# Mutating an antibody against a Rhodobacterales exonuclease

The target is an exonuclease from Rhodobacterales: MPDGDFQFIALDVETACGDSASICQIGIACVGHDDTIHMWSVYVDPQMAFAPFNTQLHGIGADTVRGAPTFAQIWPAMVPLLSRHPMVQHSRFDEKAINAACRAHQLPRPRLT

The starting antibody Fv, numbered sequentially along each chain: VH: EVQLVQSGAEVKKPGASVKVSCKASGYTFTSYRLYWVRQAPGQGLEWIGEINPGRGRTNFNEKFKSRATLTVDTSTSTAYLELSSLRSEDTAVYYCARHGYFDYWGQGTLVTVSS VL: DIQMTQSPSSLSASVGDRVTITCKASQNVYRSLAWFQQKPGKAPKGLIRSADTLESGVPSRFSGSGSGTDFTLTISSLQPEDFATYYCQQNFIVPFTFGQGTKVEIK

Backbone model:
Amino acid sequence: MPDGDFQFIALDVETACGDSASICQIGIACVGHDDTIHMWSVYVDPQMAFAPFNTQLHGIGADTVRGAPTFAQIWPAMVPLLSRHPMVQHSRFDEKAINAACRAHQLPRPRLT
Amino acid sequence: EVQLVQSGAEVKKPGASVKVSCKASGYTFTSYRLYWVRQAPGQGLEWIGEINPGRGRTNFNEKFKSRATLTVDTSTSTAYLELSSLRSEDTAVYYCARHGYFDYWGQGTLVTVSS
Amino acid sequence: DIQMTQSPSSLSASVGDRVTITCKASQNVYRSLAWFQQKPGKAPKGLIRSADTLESGVPSRFSGSGSGTDFTLTISSLQPEDFATYYCQQNFIVPFTFGQGTKVEIK
């Protein structure tokens, strides 16, 4: 996970299919106080089938995420980073997906914005 | 059968650029990300970056971010790595690989940077 | 970045020996750990995915174990074709990173 003191953090996600809880990748942009951007991303096993449209859009399929952690495994490890910094999401799509995945796995989510 | 076939060896002077190609066959090109790895003589493997062939979106090792460009041509199922401002320490074999199962690698392209 | 540290850096072994190579991640990579074999002048070849799952066509004398930060590759009975350099790679977080390699040489 990224480590440091950042101006803010932005998340975006990719989904495996039309289910909002089907997160298969979480992107993390850490913006430093000098406005530099440090990009990280993690693969997530959505535990459901990939729709061809989604795979053609982002290049992620079942083979890509084989061996990756589930959302329930990775999200608690991200919370400390997210809690220490102001958070910005790129879209309401990202917010909806995170909320749906947290609900599906019975996990609390930090407040955003 | 999945195959990744790379362009031939290159000899470059410091400060120049090099562009290595990787032609894919035997699978749906846009359904897998490709990544690039290099290996200097007698050294280990170093991950450079990846590209999503469907949208052209890239992620890089920070070390290469300012000098590396990854592109694709979906009509020919070919990926490209361009590395600029070459130095002698960029002398290496450059590999493309398909993300997912890591047993699909290109044959490697030797890039030699010497004055 | 996640650092991957392999042990040993090199070893000498005889045909029939049991060989064990370890890989330690600087932070939790769950089970997103692959092992590769590389022979001189050749591209790397995938052996193990997901810490313990053999790739297609890989002999059963190869096995992988571990999760989190500590991983092991084992060759139960070393064969002449197994003299090579072995790399671990974490593929949990982009950018991916490799161990420095372990060279297995004939004694």
């Amino acid at each position: 996970m990224p480590d440091g003191d950042f101006q803010f953090i932005a998340l975006d996600v990719e989904t495996a299919c039309g289910d909002s809880a089907s997160i298969c990748q979480i992107g993390i942009a850490c913006v430093g106080h000098d406005d530099t951007i440090h990009m990280w991303s993690v693969y997530v096993d959505p535990q459901m089938a990939f729709a061809p449209f989604n795979t053609q859009l982002h290049g992620i399929g079942a083979d890509t995420v084989r061996g990756a952690p589930t959302f329930a495994q990775i999200w608690p490890a991200m919370v400390p980073l997210l809690s220490r910094h102001p958070m910005v999401q790129h879209s309401r799509f990202d917010e909806k997906a995170i909320n749906a995945a947290c609900r599906a796995h019975q996990l609390p989510r930090p407040r955003l914005t | 059968e999945v195959q990744l076939v790379q362009s031939g060896a290159e000899v470059k002077k410091p400060g120049a650029s090099v562009k290595v190609s990787c032609k894919a066959s035997g699978y749906t090109f846009t359904s897998y990300r490709l990544y690039w790895v290099r290996q200097a003589p007698g050294q280990g493997l170093e991950w450079i970056g990846e590209i999503n062939p469907g949208r052209g979106r890239t992620n890089f090792n920070e070390k290469f971010k300012s000098r590396a460009t990854l592109t694709v041509d979906t009509s020919t199922s070919t990926a490209y790595l361009e590395l600029s401002s070459l130095r002698s320490e960029d002398t290496a074999v450059y590999y493309c690989a398909r993300h997912g199962y890591f047993d699909y690698w290109g044959q490697g392209t030797l890039v030699t940077v010497s004055s | 970045d996640i650092q991957m540290t392999q042990s040993p850096s090199s070893l000498s072994a005889s045909v029939g020996d049991r060989v064990t190579i370890t890989c330690k991640a600087s932070q939790n990579v769950y089970r997103s750990l692959a092992w590769f074999q590389q022979k001189p002048g050749k591209a790397p070849k995938g052996l193990i995915r997901s810490a313990d799952t053999l790739e297609s066509g890989v002999p059963s004398r190869f096995s992988g174990s571990g999760s989190g930060t500590d991983f092991t590759l084992t060759i139960s009975s070393l064969q002449p074709e197994d003299f090579a350099t072995y790399y671990c790679q974490q593929n949990f977080i982009v950018p991916f990173t490799f161990g420095q390699g372990t060279k297995v040489e004939i004694k």

All structures and binding changes here come from computer predictions, not measurements.

## Heavy-chain Y to A at position 101

Heavy-chain Y101, in CDR-H3, rests against target D63 and R66. Is trimming it to alanine predicted to weaken binding?

No, it strengthens the predicted binding, and this becomes the best design so far. A101 touches only target D63. Heavy-chain Y32 and N52 lose hydrogen bonds, but light-chain R31 and S32 gain contacts around target G67 and A68. Removing the rigid ring may let the light chain settle closer.

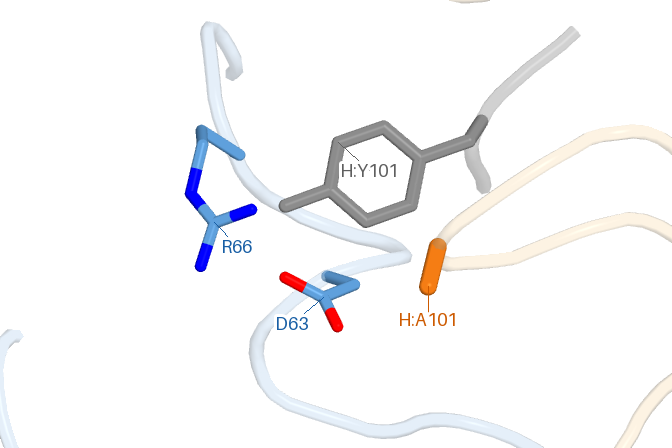
Heavy-chain Y to A at position 101 beside target D63 and R66, with the old side chain gray, the new one orange and the target blue. Here and below, any dashes link polar atoms that lie close in one sampled model; some don't hold up in repeat predictions, and the text doesn't count them.

## Light-chain I to M at position 93 and V to T at 94

In CDR-L3, I93 contacts target W40 and V42, while V94 forms a backbone hydrogen bond with target S41. Assume both mutations are introduced. Is binding predicted to drop?

No, it is predicted to rise, and both are carried forward. M93 also reaches target M1, and T94 adds a hydrogen bond to target S41's backbone. Either the longer hydrophobic side chain or the new hydroxyl could be responsible.

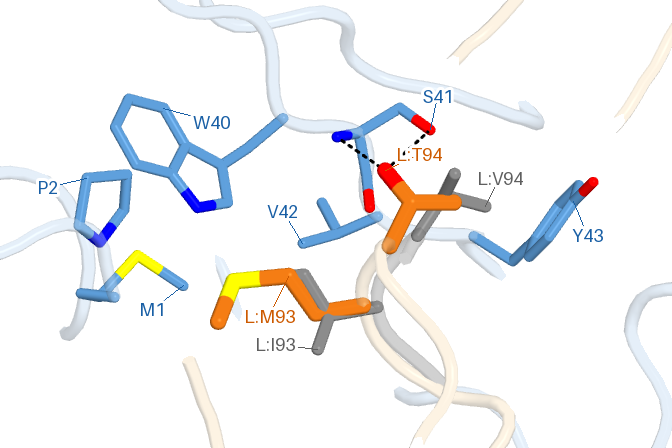
Light-chain I to M at position 93 and V to T at 94, near target M1, W40, S41 and V42.

## Heavy-chain R to Y at position 33 and R to V at 55, light-chain Y to T at 30

Heavy-chain R33 hydrogen-bonds to target Q25 and H58, and R55 forms a salt bridge with target E14. Light-chain Y30 covers target P69 and I74. Does this candidate lose predicted affinity?

Yes, a great deal, so it is discarded. The antibody cannot be placed reliably, leaving no new contacts to interpret. Losing both arginines and an aromatic ring together probably removes too much support.

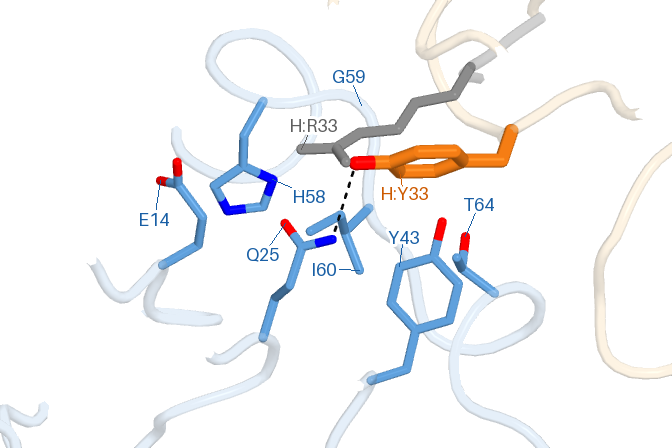
Heavy-chain R to Y at position 33, near target Q25, H58, G59 and I60.

## Heavy-chain R to K at position 33, light-chain F to Y at 92

Heavy-chain R33 also lies against target G59 and I60. Light-chain F92 contacts target M1, V42, P69 and I74, and bonds backbone to backbone with target Y43. Would this candidate be a stronger or weaker binder?

Weaker, the prediction suggests, and it is dropped. K33 still bonds to target Q25 but trades H58 for G59. Y92 loses target M1 and the Y43 bond, while light-chain Y30 slips off target I74. A hydroxyl may suit this hydrophobic patch poorly, though lysine could share the blame.

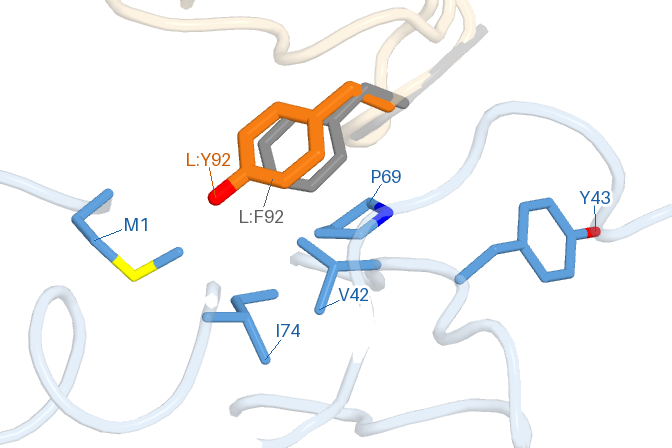
Light-chain F to Y at position 92, among target V42, Y43, P69 and I74.

## Light-chain Y to W at position 30 and R to K at 31

In CDR-L1, Y30 touches target P69 and I74, and R31 makes a backbone bond with target G67. Is this candidate predicted to be the better binder?

No, it is comparable, and the best design so far stands. W30 exchanges target I74 for Q73, and K31 keeps the bond, plausibly because it does not involve the side chain.

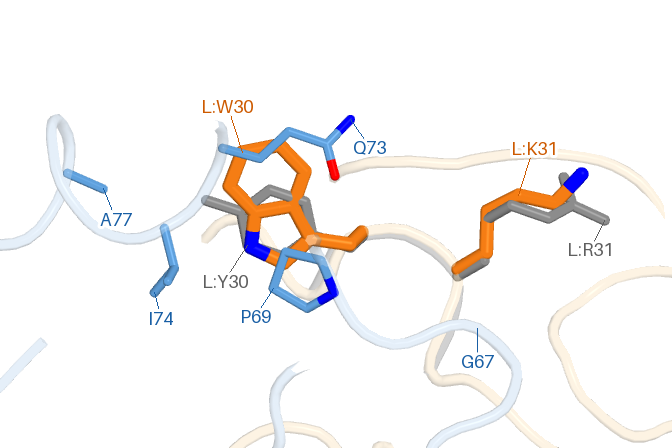
Light-chain Y to W at position 30 and R to K at 31, near target G67, P69, Q73 and I74.

## Light-chain Y to M at position 30 and S to L at 32

Y30 lies over target P69 and I74, while little S32 hydrogen-bonds to target G67. Do these mutations weaken predicted binding?

Yes, severely, and they are discarded. M30 retains only target P69. L32 touches target G67 and A68 without hydrogen bonding, and light-chain R31 and F92 lose their backbone bonds too. The disturbance apparently spreads to neighbouring residues.

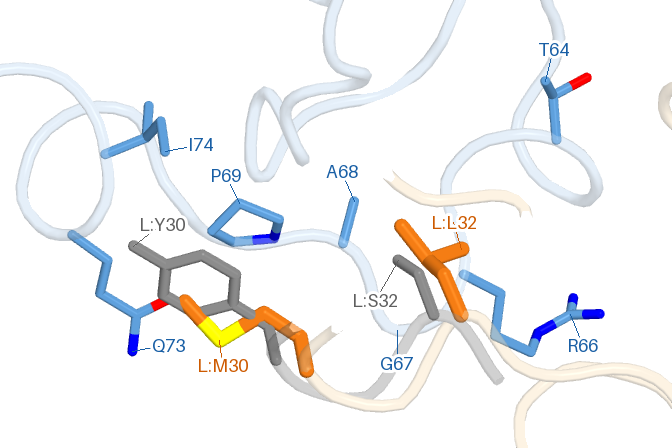
Light-chain Y to M at position 30 and S to L at 32, near target G67, A68, P69 and I74.

## Light-chain Y to F at position 30, S to L at 32 and N to M at 91

Assume Y30 and S32, with those same contacts, change along with N91, which grazes target Y43. Is binding predicted to drop?

No, it is predicted to stay level, and nothing is adopted. F30 holds target P69 and I74, L32 again lacks hydrogen bonds, and M91 remains marginal. Since leucine is tolerated here, the previous loss probably reflects the missing ring at position 30, although M91 clouds the comparison.

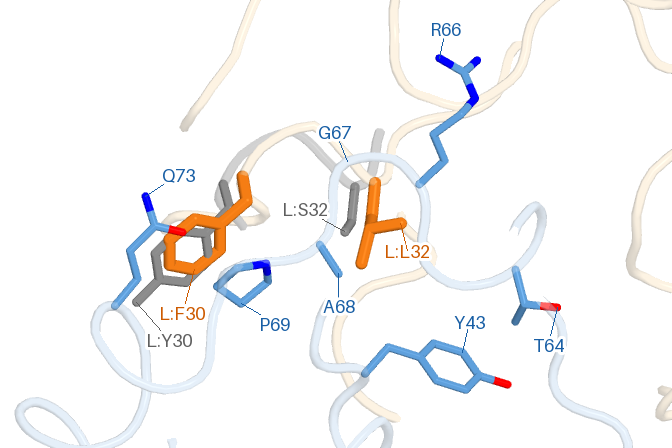
Light-chain Y to F at position 30 and S to L at 32, near target G67, A68 and P69.

## Heavy-chain A to M at position 101, light-chain R to N at 49

Heavy-chain A101 touches target D63. Light-chain R49, in the framework, sits against the similarly charged target R66. Does this candidate lose predicted affinity?

No, affinity is preserved, but the mutations are not kept. M101 reaches target D63 and R66, while N49 has no consistent contact. Relief from repulsion may be offset by the lost contact or the added bulk.

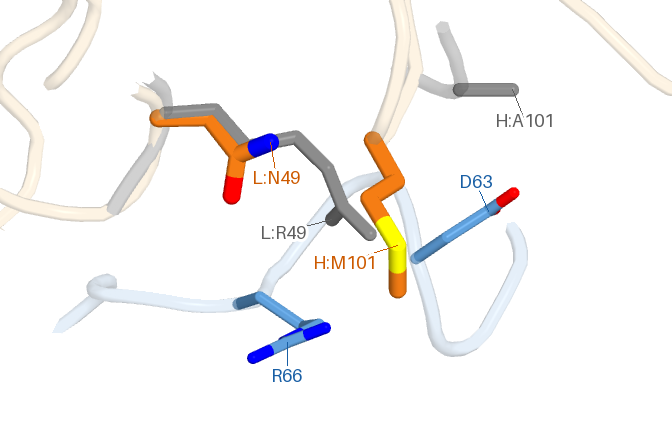
Heavy-chain A to M at position 101 and light-chain R to N at 49, beside target D63 and R66.

## Heavy-chain Y to G at position 32 and G to D at 100

Y32 only brushes target G59, and G100 skims target D63 and T64. Would this candidate be stronger or weaker?

Neither; predicted binding seems equivalent, so it is set aside. G32 stays peripheral, while D100 meets target D63 and T64. Placing one acid beside another may cancel the benefit of closer contact.

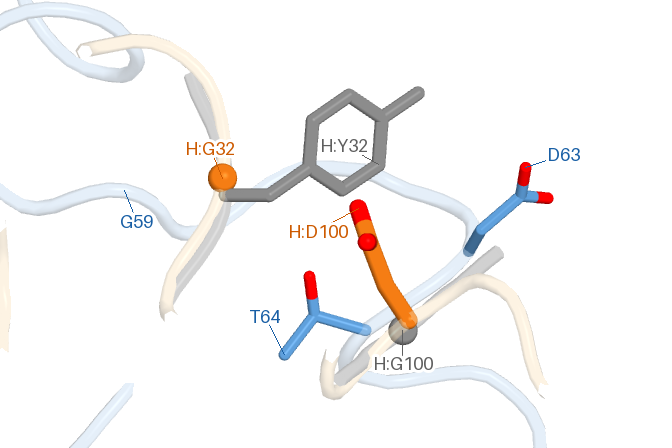
Heavy-chain G to D at position 100 and Y to G at 32, near target G59, D63 and T64.

## Heavy-chain R to N at position 57, light-chain S to T at 50

Heavy-chain R57 forms salt bridges with target D12 and E14. Light-chain S50 hydrogen-bonds to target R66's backbone. Is this candidate predicted to bind better?

No, about the same, and it is not kept. N57 loses the bridges, and T50 touches target R66 and G67 without the bond. Heavy-chain E50 gains a hydrogen bond to target Y43, which may compensate, or the bridges may simply contribute little.

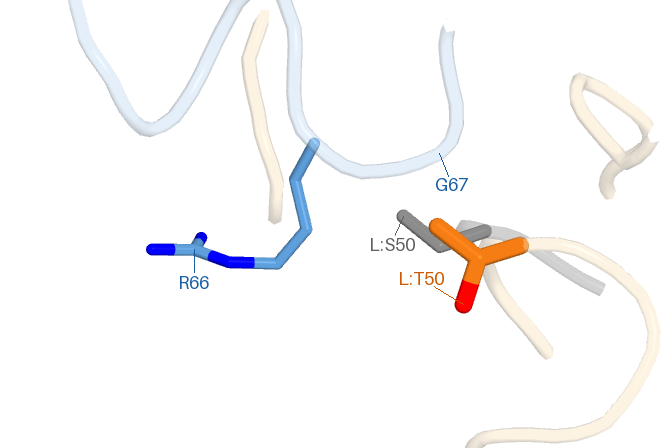
Light-chain S to T at position 50, beside target R66 and G67.

## Light-chain Y to F at position 30 and S to D at 50

Y30 contacts target P69 and I74, and S50, in CDR-L2, bonds to target R66. Do these mutations weaken predicted binding?

No, it looks unaffected, and the best design so far remains. F30 touches target P69 and Q73, while D50 touches target G67 and makes no salt bridge. Light-chain R31 and S32 lose backbone bonds to target G67, perhaps balanced by new heavy-chain bonds to target Q56 and D63.

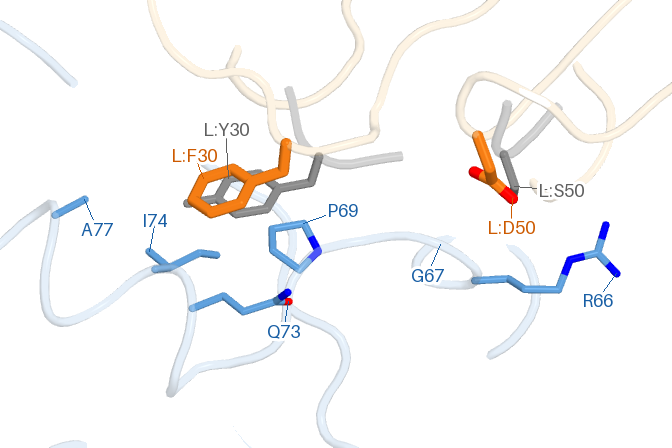
Light-chain Y to F at position 30 and S to D at 50, near target R66, G67, P69 and Q73.

## Light-chain S to D at position 50 and M to V at 93

S50 bonds to target R66, and M93 spans target M1, W40 and V42. Assume both are replaced. Is binding predicted to drop?

Yes, it is, and the candidate is discarded. V93 no longer reaches target M1. D50 touches target R66 and G67, and the backbone bonds to target G67 vanish again, now without heavy-chain gains. The shorter valine may be costly, but aspartate could contribute.

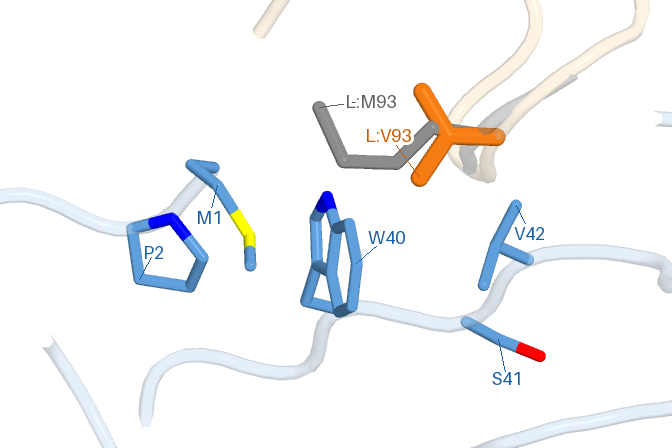
Light-chain M to V at position 93, near target M1, W40 and V42.

## Heavy-chain N to K at position 52 and N to I at 59, light-chain F to Y at 92

Heavy-chain N52 bonds to target L57 and touches H58, while heavy-chain N59 grazes target S41. Light-chain F92 occupies the patch around target V42. Does this candidate lose predicted affinity?

Yes, so it is dropped. K52 loses the bond and hardly meets target H58, and I59 stays marginal. Y92 again gives up target M1 and Y43. That repetition casts suspicion on tyrosine, although it is never tested alone.

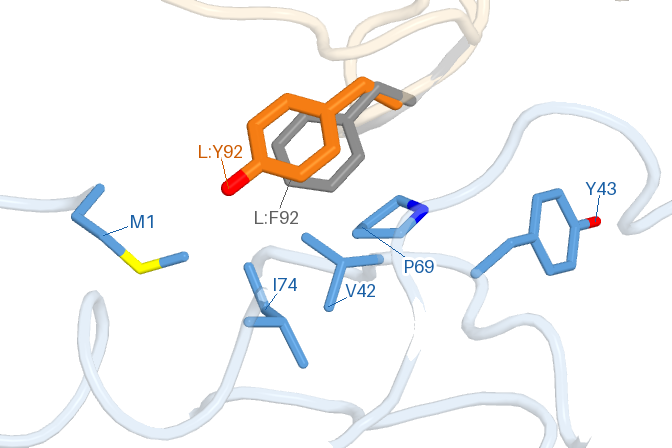
Light-chain F to Y at position 92, near target M1, V42, Y43 and I74.

## Heavy-chain S to D at position 31 and N to A at 52, light-chain Y to W at 30

Heavy-chain S31 lightly touches target T55 and its neighbours, and heavy-chain N52 contacts target L57 and H58. Light-chain Y30 covers target P69 and I74. Would this candidate be stronger or weaker?

Stronger, by the prediction, making it the best design so far. D31 settles against target T55, A52 keeps target H58, and W30 spans target P69, Q73 and I74. Heavy-chain T30 gains contact with target Q56, and heavy-chain R55 a backbone bond with target L57. Tryptophan brought no gain alongside K31, so the heavy-chain mutations may matter, perhaps by allowing a closer fit.

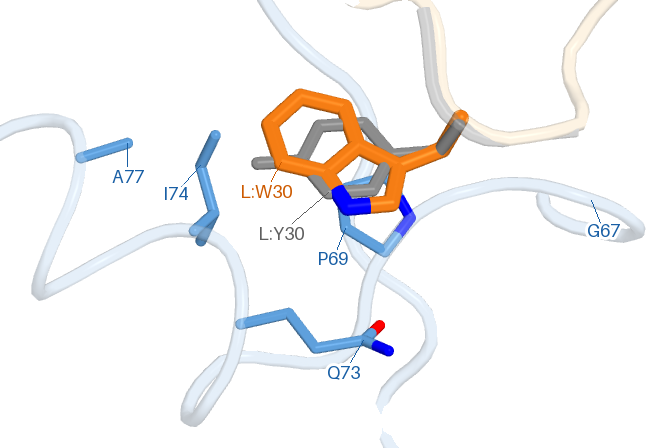
Light-chain Y to W at position 30, over target P69, Q73 and I74.

## Light-chain S to A at position 32 and E to M at 55

S32 hydrogen-bonds to target G67 and A68, while E55 has no lasting contact. Is this candidate predicted to be the better binder?

No, it is comparable and is not adopted. A32 keeps the backbone bond to target G67, and M55 stays clear of the target. The serine hydroxyl appears dispensable.

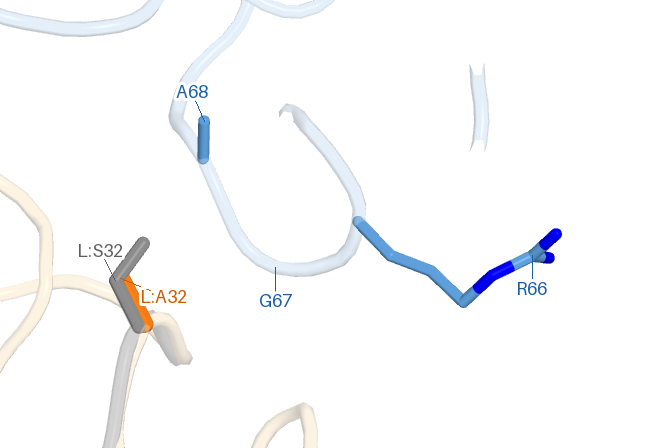
Light-chain S to A at position 32, beside target G67 and A68.

## Heavy-chain R to K at position 57, light-chain T to E at 53

Heavy-chain R57 pairs with target D12 and E14, whereas light-chain T53 makes no stable contact. Do these mutations weaken predicted binding?

No, it looks unchanged, and neither is kept. K57 preserves the bridges, and E53 adds one to target R66. Pairing charges may barely repay the cost of shedding their surrounding water.

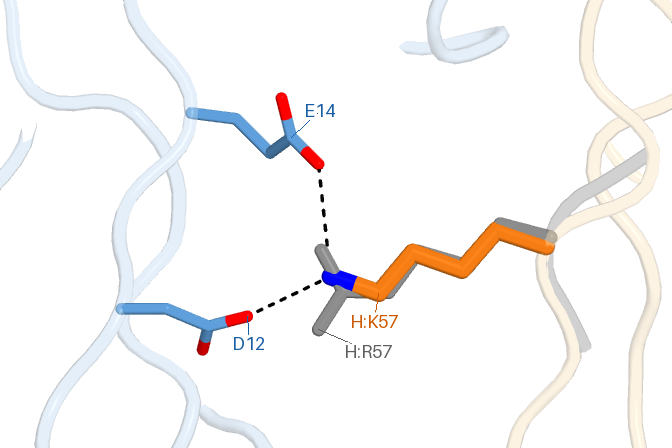
Heavy-chain R to K at position 57, facing target D12 and E14.

## Heavy-chain R to K at position 57, light-chain S to A at 32

Assume we replace both heavy-chain R57, which bridges target D12 and E14, and light-chain S32, which bonds to target G67 and A68. Is binding predicted to drop?

No, it stays level, leaving the best design so far in place. K57 retains the bridges and A32 the backbone bond to target G67, suggesting again that both are conservative substitutions.

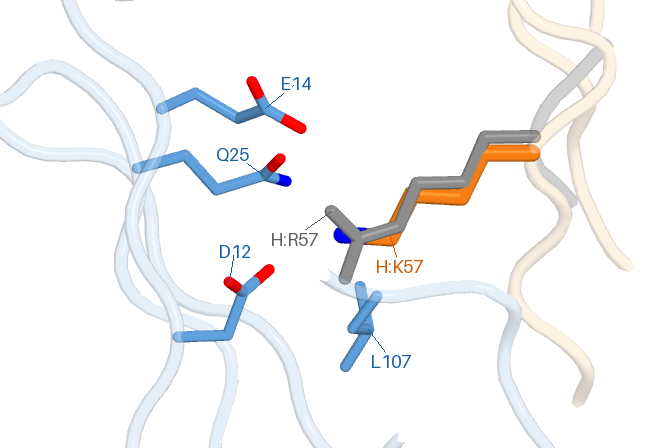
Heavy-chain R to K at position 57, near target D12, E14 and Q25.

## Light-chain Q to I at position 27, S to A at 50 and F to W at 92

Q27 and S50 hydrogen-bond to the backbones of target M1 and R66, respectively. F92 sits among target V42, P69 and I74. Does this candidate lose predicted affinity?

No, affinity is preserved, though the candidate is not adopted. I27 and A50 lose their bonds. W92 leaves target M1 but keeps the backbone bond to target Y43 and adds another hydrogen bond there. Size alone therefore seems unlikely to explain the results with tyrosine.

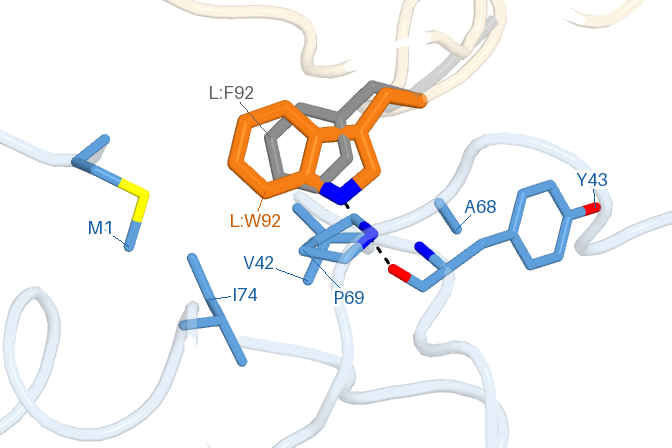
Light-chain F to W at position 92, among target V42, Y43, P69 and I74.

## The overall best design

The best design combines heavy-chain D31, A52 and A101 with light-chain W30, M93 and T94. It is predicted to bind far better than the start, with a confidently modelled interface.

Its sequence is: VH: EVQLVQSGAEVKKPGASVKVSCKASGYTFTDYRLYWVRQAPGQGLEWIGEIAPGRGRTNFNEKFKSRATLTVDTSTSTAYLELSSLRSEDTAVYYCARHGAFDYWGQGTLVTVSS VL: DIQMTQSPSSLSASVGDRVTITCKASQNVWRSLAWFQQKPGKAPKGLIRSADTLESGVPSRFSGSGSGTDFTLTISSLQPEDFATYYCQQNFMTPFTFGQGTKVEIK

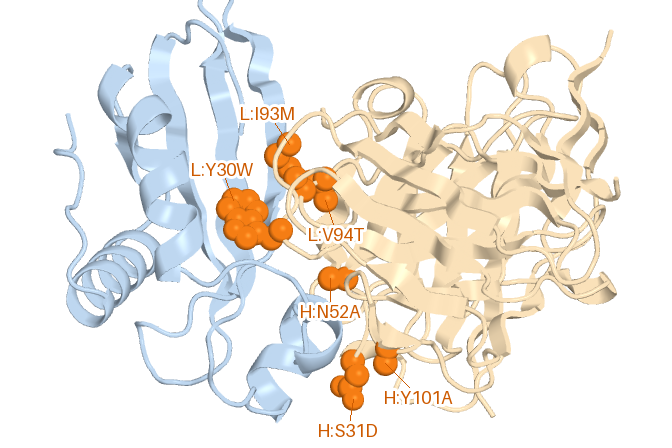
The final complex, with the target pale blue, the antibody pale orange and the mutated side chains as orange spheres.

## What this target wants

The predictions favor an aromatic ring at light-chain 30, over target P69 and I74, and phenylalanine or tryptophan at light-chain 92. Beside them, methionine at 93 and threonine at 94 suit the target strand from W40 to Y43. Backbone bonds to target S41, Y43 and G67 help hold the modelled light chain in place.

On the heavy chain, the predictions favor alanine over tyrosine at 101, and D31 with A52 in combination with light-chain W30. R33, facing target Q25 and H58, and R55, facing target E14, are worth retaining, though neither was changed alone. Heavy-chain 57 and light-chain 32 look more forgiving.

The predictions argue against a non-aromatic residue at light-chain 30, tyrosine at 92 and probably valine at 93, each judged only alongside other mutations. Adding a salt bridge or removing a like charge near target R66 brings no predicted gain in the combinations tried.